# Reshaping a minibinder against a Pedomonas DUF3768 protein

The target was a DUF3768 domain-containing protein from Pedomonas sp., possibly a single domain of it.

Target sequence: MTRDLDDPAHKARIRELNDQLRQAPFDTSLGQVVLTTAVADFLQSAPELLPKEWLARRLFLLRALAAFDAFDENNDPHQEHDFGFFESWQRTFFFKIDYYDTAGRKGSSDPANPAVTCRVLTVGFPEDY

Its binding site combined a loop around Phe26, a strand carrying Val33 and Leu35, and a helical stretch where hydrophobic side chains mingled with Lys52, Arg58 and Arg63. The binder had 75 residues in three helices.

Starting binder: MSPEVRSALNLLFGGKNLSVEEALEVVEEMIEDYEEMLEELADDPDGDPEEYADIAFMYKSAKIIQAALKAELAQ

Folding the sequences together gives this model.
């Protein structure tokens, strides 16, 4: 079996790892989740938020991310589940998963292998993309 | 501080300068709040299953964060 080329099992493994991170964004063993500056500012825009309210607003956004499953051949043509648009807070957001090597400096040599991959999931507004 | 905890703190509290101990206090307060809410929803015959699922996600997330912060403090 030739690794990395047209192998359905290899692609399915990448998809599974991406789904696991999206559905459990605080499990740091799966990857890192970051918000763009614009999204972070949006969630902090109310001036009297207490720390637990600030946290709750972020968890609410990530709940919408975790619930996203509307992949199709138009928005996910490579079937990796590494990008999507979702709704929360009456706004549209995107998520995008990038695969880095463990040093975080260049692309992973094999995104299906967590031992050599650092996954970064970014949540932003469409204009941040 | 480990990179994993720094990443979690940035995600949860980005822009706030909370220590690991301060963040843990916030997270533990939220865990207590979520436990009460889940108990109330479970005991309510008219309770909304979707609200229960939302709070359960937030509770599980807070427990993961709590464990990471506690591991950092134990070092």
């Amino acid at each position: 079996m030739t690794r990395d080329l047209d192998d359905p099992a290899h692609k399915a493994r990448i998809r599974e790892l991406n789904d696991q991170l999206r559905q459990a964004p605080f499990d740091t063993s799966l990857g890192q989740v970051v918000l763009t500056t614009a999204v972070a500012d949006f969630l902090q825009s109310a001036p009297e938020l207490l720390p637990k309210e600030w946290l709750a607003r972020r968890l609410f956004l990530l709940r919408a991310l975790a619930a996203f499953d509307a992949f199709d051949e138009n928005n996910d043509p490579h079937q990796e589940h590494d990008f999507g648009f979702f709704e929360s807070w009456q706004r549209t957001f995107f998520f995008k998963i990038d695969y880095y090597d463990t040093a975080g400096r260049k692309g992973s040599s094999d995104p299906a292998n967590p031992a050599v991959t650092c996954r970064v999931l970014t949540v932003g507004f469409p204009e941040d993309y | 501080m480990s990179p994993e905890v720094r990443s979690a703190l940035n995600l949860l509290f980005g822009g706030k300068n909370l220590s690991v101990e301060e963040a843990l206090e916030v997270v533990e307060e939220m865990i207590e709040d979520y436990e009460e809410m889940l108990e109330e929803l479970a005991d309510d015959p008219d309770g909304d299953p979707e609200e229960y699922a939302d709070i359960a996600f937030m509770y599980k997330s807070a427990k993961i964060i709590q464990a990471a912060l506690k591991a950092e403090l134990a070092q």

All structures and binding outcomes here were computed, not measured. Each candidate added mutations to the best binder so far, the incumbent, and was compared with it.

## Leu57 and Val65

With leucine in place of Phe57 and valine in place of Ile65, the binder was predicted to bind far less strongly. Phe57, on the third helix, had touched the target's Pro25, Leu62, Arg63 and Ala66; leucine reached only Arg63. Val65 still met target Phe26, making the lost ring the likelier cause.

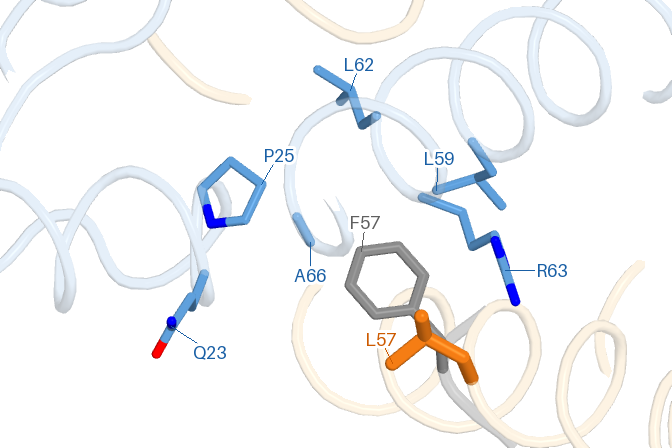
Leucine in place of Phe57 near target Pro25, Leu62, Arg63 and Ala66, with the old side chain gray, the new orange and target residues blue. Here and below, any dashes link polar atoms that lie close in one sampled model; some don't hold up in repeat predictions, and the text doesn't count them.

## Pro16 and Arg29

Substituting proline for Lys16 and arginine for Glu29 reduced predicted affinity. The binder's loop lost its hold on target Trp54, while its second helix lost a salt bridge to target Lys52, which arginine would probably repel.

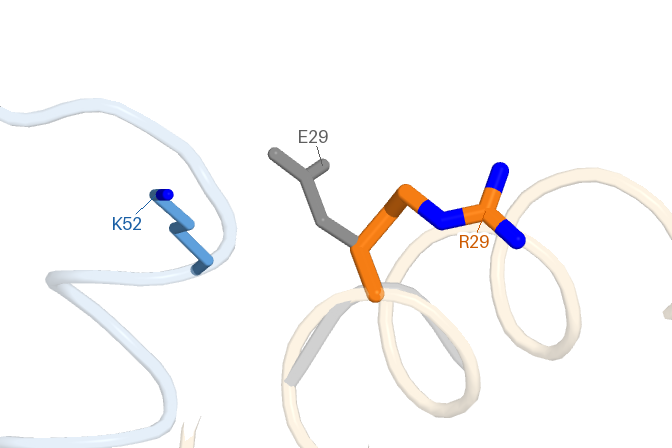
Arginine in place of Glu29, with target Lys52.

## His13 and Arg16

When histidine replaced Phe13 and arginine replaced Lys16, modelled binding weakened. Arg16 kept the contact with target Trp54. But Phe13, on the first helix, had rested against target Trp54 and Leu55, and the more polar histidine only grazed the surface.

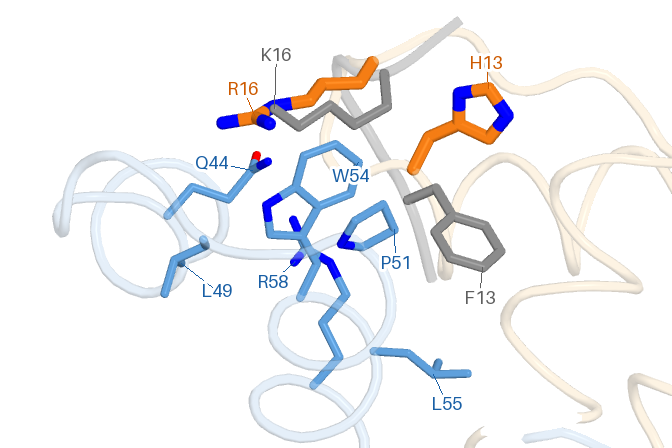
Histidine in place of Phe13 and arginine in place of Lys16, near target Trp54, Leu55 and Arg58.

## Ala61 and Tyr64

Given alanine in place of Ser61 and tyrosine in place of Ile64, the binder was expected to bind more strongly. Both third-helix positions still touched target Phe26, and tyrosine added hydrogen bonds to target Asp27 and the Thr28 backbone. A ring with a polar tip plausibly suited this partly greasy, partly polar loop. This candidate became the incumbent.

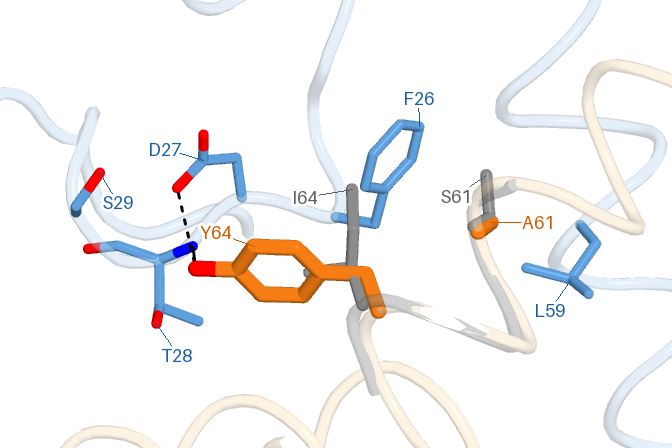
Tyrosine in place of Ile64 and alanine in place of Ser61, near target Phe26, Asp27 and Thr28.

## Leu7, Phe11, Pro57 and Lys65

Leucine in place of Ser7, phenylalanine in place of Leu11, proline in place of Phe57 and lysine in place of Ile65 sharply reduced predicted affinity. No reliable bound arrangement emerged, so contacts could not explain it. Proline was a natural suspect, removing a well-connected ring and probably disrupting the third helix.

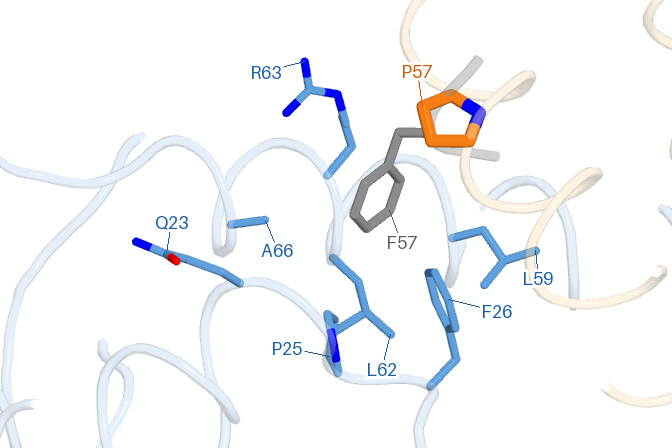
Proline in place of Phe57, near target Pro25, Phe26, Leu62 and Arg63.

## Gln4 and Ser60

When glutamine replaced Glu4 and serine replaced Lys60, computed binding stayed about the same. Gln4 met target Thr28 as glutamate had, while Ser60 largely gave up lysine's contact with target Phe26. Neither original charge looked essential, and the incumbent stayed.

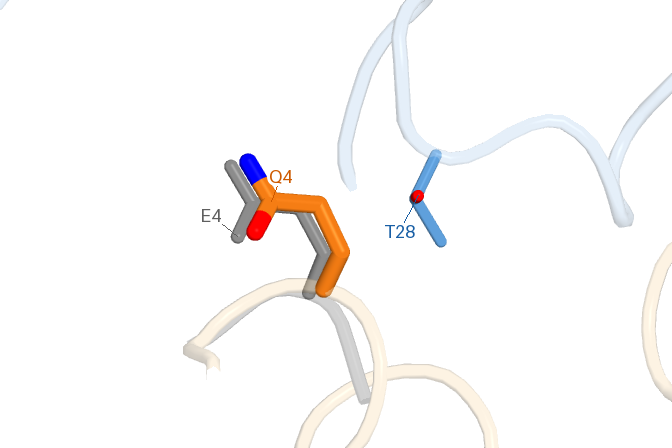
Glutamine in place of Glu4, with target Thr28.

## Asp14, Ser53, Trp57 and Tyr58

With aspartate in place of Gly14, serine in place of Ala53, tryptophan in place of Phe57 and tyrosine in place of Met58, the binder was predicted to bind more strongly. Trp57 kept phenylalanine's partners with a larger ring. Tyr58 retained target Leu59 and Phe60 and added Arg63, which also hydrogen-bonded to binder Ser53. Asp14 made a backbone hydrogen bond to target Gln44. No single mutation could be credited, and all four entered the incumbent.

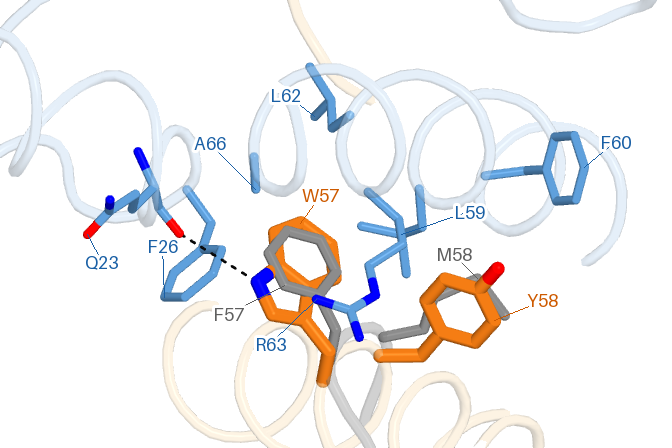
Tryptophan in place of Phe57 and tyrosine in place of Met58, near target Phe26, Leu59, Phe60 and Arg63.

## Asn33 and Arg64

Substituting asparagine for Asp33 and arginine for Tyr64 lowered predicted affinity. Arg64 still touched target Phe26 and formed a salt bridge with target Asp27, but neutral Asn33 lost the one to target Lys52. Either that loss or the missing ring could have outweighed the gain.

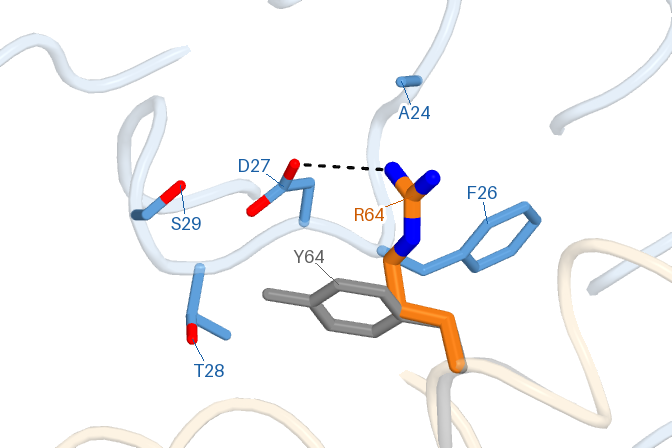
Arginine in place of Tyr64, near target Phe26 and Asp27.

## Phe57 and Gly60

When phenylalanine replaced Trp57 and glycine replaced Lys60, modelled binding weakened. Phenylalanine touched the same target residues, while glycine hardly reached target Phe26. Serine had been tolerated at 60, so the smaller ring or glycine's tendency to loosen helices seemed likelier causes than the missing lysine.

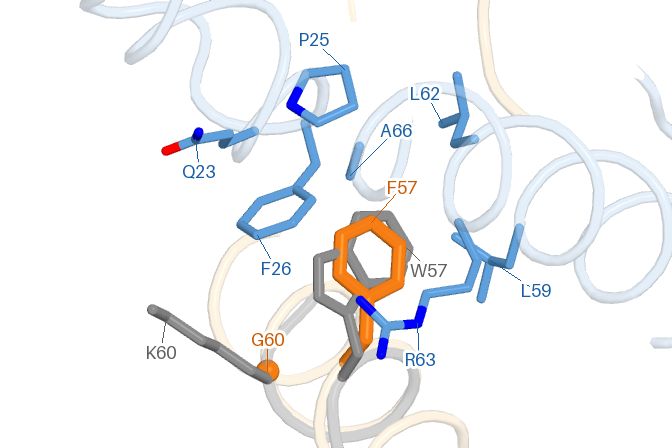
Phenylalanine in place of Trp57 and glycine in place of Lys60, near target Phe26, Leu62 and Arg63.

## Asp29 and Phe58

Given aspartate in place of Glu29 and phenylalanine in place of Tyr58, the binder was expected to bind about as strongly. The shorter acid still paired with target Lys52, and the ring still met target Leu59, Phe60 and Arg63. Tyrosine's hydroxyl appeared dispensable here, and the incumbent was kept.

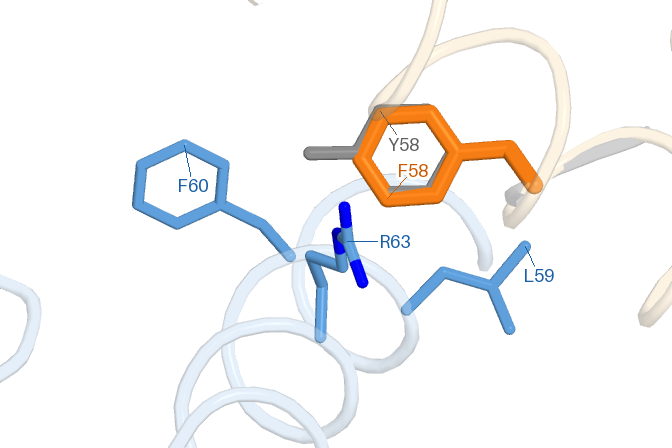
Phenylalanine in place of Tyr58, with target Leu59, Phe60 and Arg63.

## Trp11, Ile12, Pro18 and Phe34

Tryptophan in place of Leu11, isoleucine in place of Leu12, proline in place of Leu18 and phenylalanine in place of Tyr34 reduced predicted affinity. Trp11 traded target Leu35 for Arg58 and Leu59, perhaps too bulky for leucine's spot. Ile12 kept target Leu55, but binder Phe13 lost it. Pro18 and Phe34 made no lasting target contact.

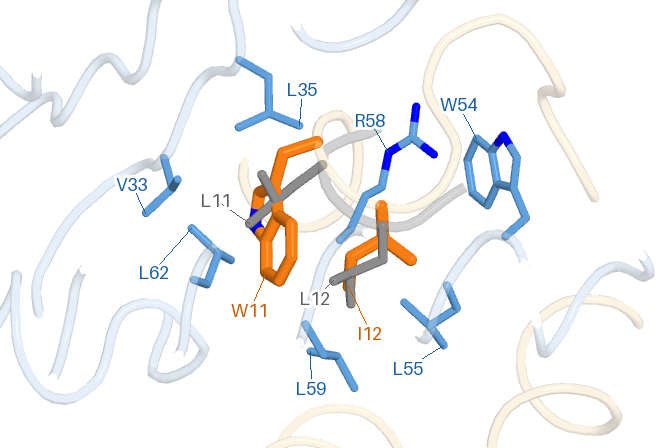
Tryptophan in place of Leu11 and isoleucine in place of Leu12, near target Val33, Leu35, Leu55 and Arg58.

## Tyr11, Met12, Tyr14 and Gln33

When tyrosine replaced both Leu11 and Asp14, methionine replaced Leu12 and glutamine replaced Asp33, computed binding weakened. Tyr11 lost target Leu35 and Leu62, and Gln33 lost the salt bridge to target Lys52. Met12 kept target Leu55, while Tyr14 exchanged a backbone bond to target Gln44 for contacts with Ala40 and Trp54, apparently too little compensation.

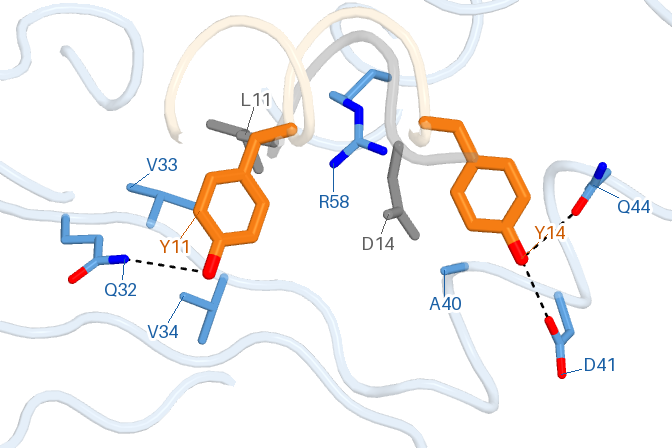
Tyrosine in place of both Leu11 and Asp14, near target Val33, Ala40, Gln44 and Arg58.

## Leu30 and Tyr54

With leucine in place of Met30 and tyrosine in place of Asp54, the binder was predicted to bind less strongly. Leu30 kept target Leu55 and Ala56 but missed Lys52. Tyr54 touched target Arg63 without aspartate's salt bridge, and binder Ser53 lost its hydrogen bond there, suggesting that bulk was a poor substitute for charge.

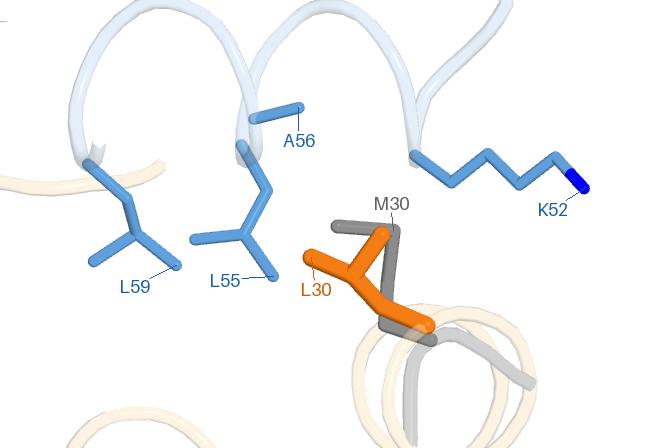
Leucine in place of Met30, near target Lys52, Leu55 and Ala56.

## Phe27 and Asp64

Substituting phenylalanine for Val27 and aspartate for Tyr64 lowered predicted affinity. Phe27 made firmer contact with target Leu55, but Asp64 lost tyrosine's hold on target Phe26 and Asp27. A short acid was probably ill suited to an already acidic loop.

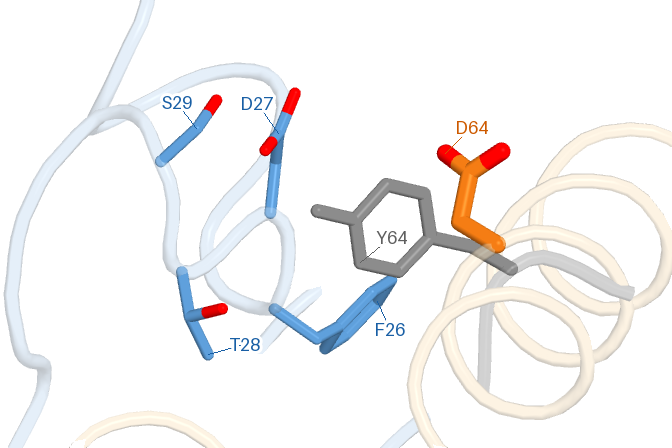
Aspartate in place of Tyr64, near target Phe26, Asp27 and Thr28.

## Asn13 and His18

When asparagine replaced Phe13 and histidine replaced Leu18, modelled binding weakened. Asn13 gained a backbone hydrogen bond to target Arg58 but abandoned Leu55, while position 18 remained without a steady partner. As with histidine earlier, a polar residue at 13 seemed a poor match.

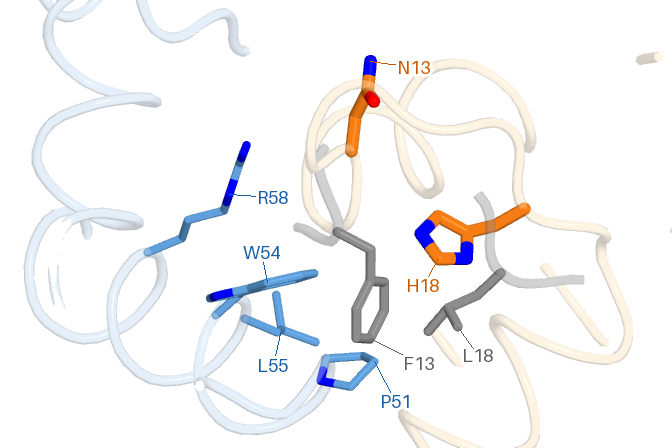
Asparagine in place of Phe13 and histidine in place of Leu18, near target Trp54, Leu55 and Arg58.

## Lys54 and Leu58

Given lysine in place of Asp54 and leucine in place of Tyr58, the binder was expected to bind less strongly. Lysine put a like charge beside target Arg63, which lost its salt bridge and its bond to binder Ser53. Leu58 kept target Leu59 but missed Phe60 and Arg63, so both mutations plausibly hurt.

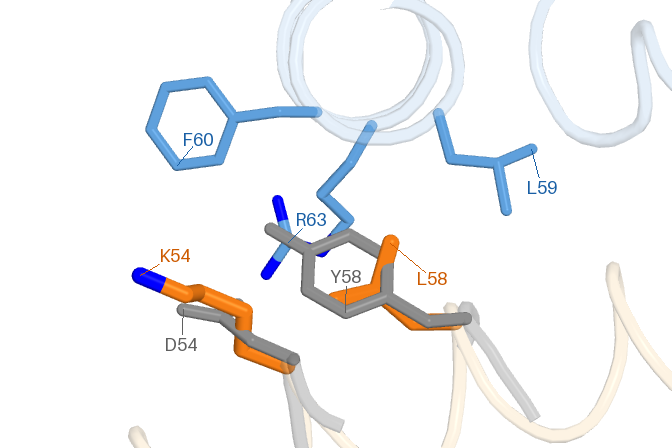
Leucine in place of Tyr58 and lysine in place of Asp54, with target Leu59, Phe60 and Arg63.

## Leu16 and Ile68

Leucine in place of Lys16 and isoleucine in place of Ala68 enhanced predicted affinity. Leu16 kept target Trp54 and added Pro51, plausibly suiting these nonpolar rings better than lysine. Ile68 had no steady target contact but may have helped indirectly, as nearby binder Tyr64 gained hydrogen bonds to target Thr28. This candidate became the incumbent.

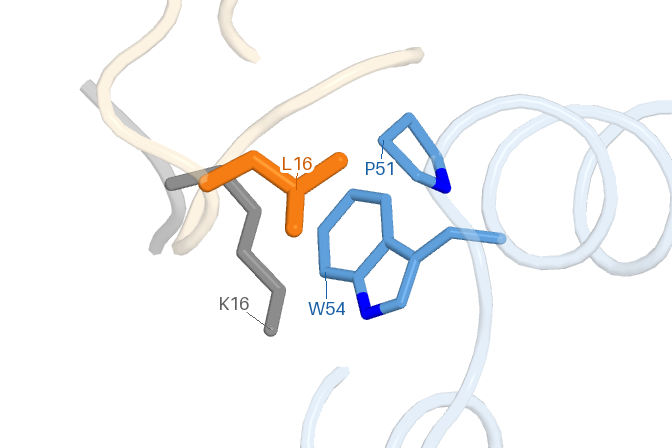
Leucine in place of Lys16, with target Pro51 and Trp54.

## What this target wants from a binder

That incumbent was the best design overall, with a confidently modelled interface and far stronger predicted binding than the starting binder.

Final binder: MSPEVRSALNLLFDGLNLSVEEALEVVEEMIEDYEEMLEELADDPDGDPEEYSDIAWYYKAAKYIQAILKAELAQ

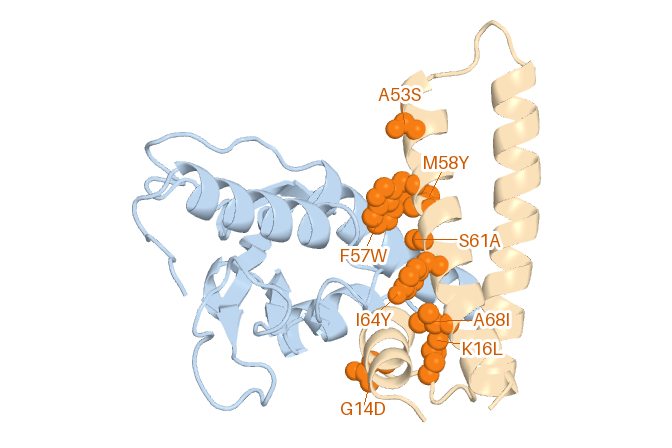
The final complex, with the target pale blue, the binder pale orange and side chains that differ from the start as orange spheres.

Mutations always came in groups, so preferences at single positions remained inferences. On the binder's third helix, the predictions favored aromatics: tryptophan at 57 against target Pro25, Phe26, Leu62, Arg63 and Ala66; tyrosine or phenylalanine at 58 against target Leu59 and Phe60; and tyrosine at 64, alongside Ala61, against the target's Phe26–Thr28 loop.

They also favored hydrophobic residues at binder Leu11, Phe13, Leu16 and Met30, covering the target's strand and its Pro51–Leu55 patch. Acids suited binder positions 29 and 33, near target Lys52, and position 54, which shared target Arg63 with binder Ser53.

The predictions argued against neutralizing or reversing those acids, putting aromatics at 11 or polar residues at 13, shrinking the ring at 57, placing a charge at 64, and introducing proline or glycine into the third helix.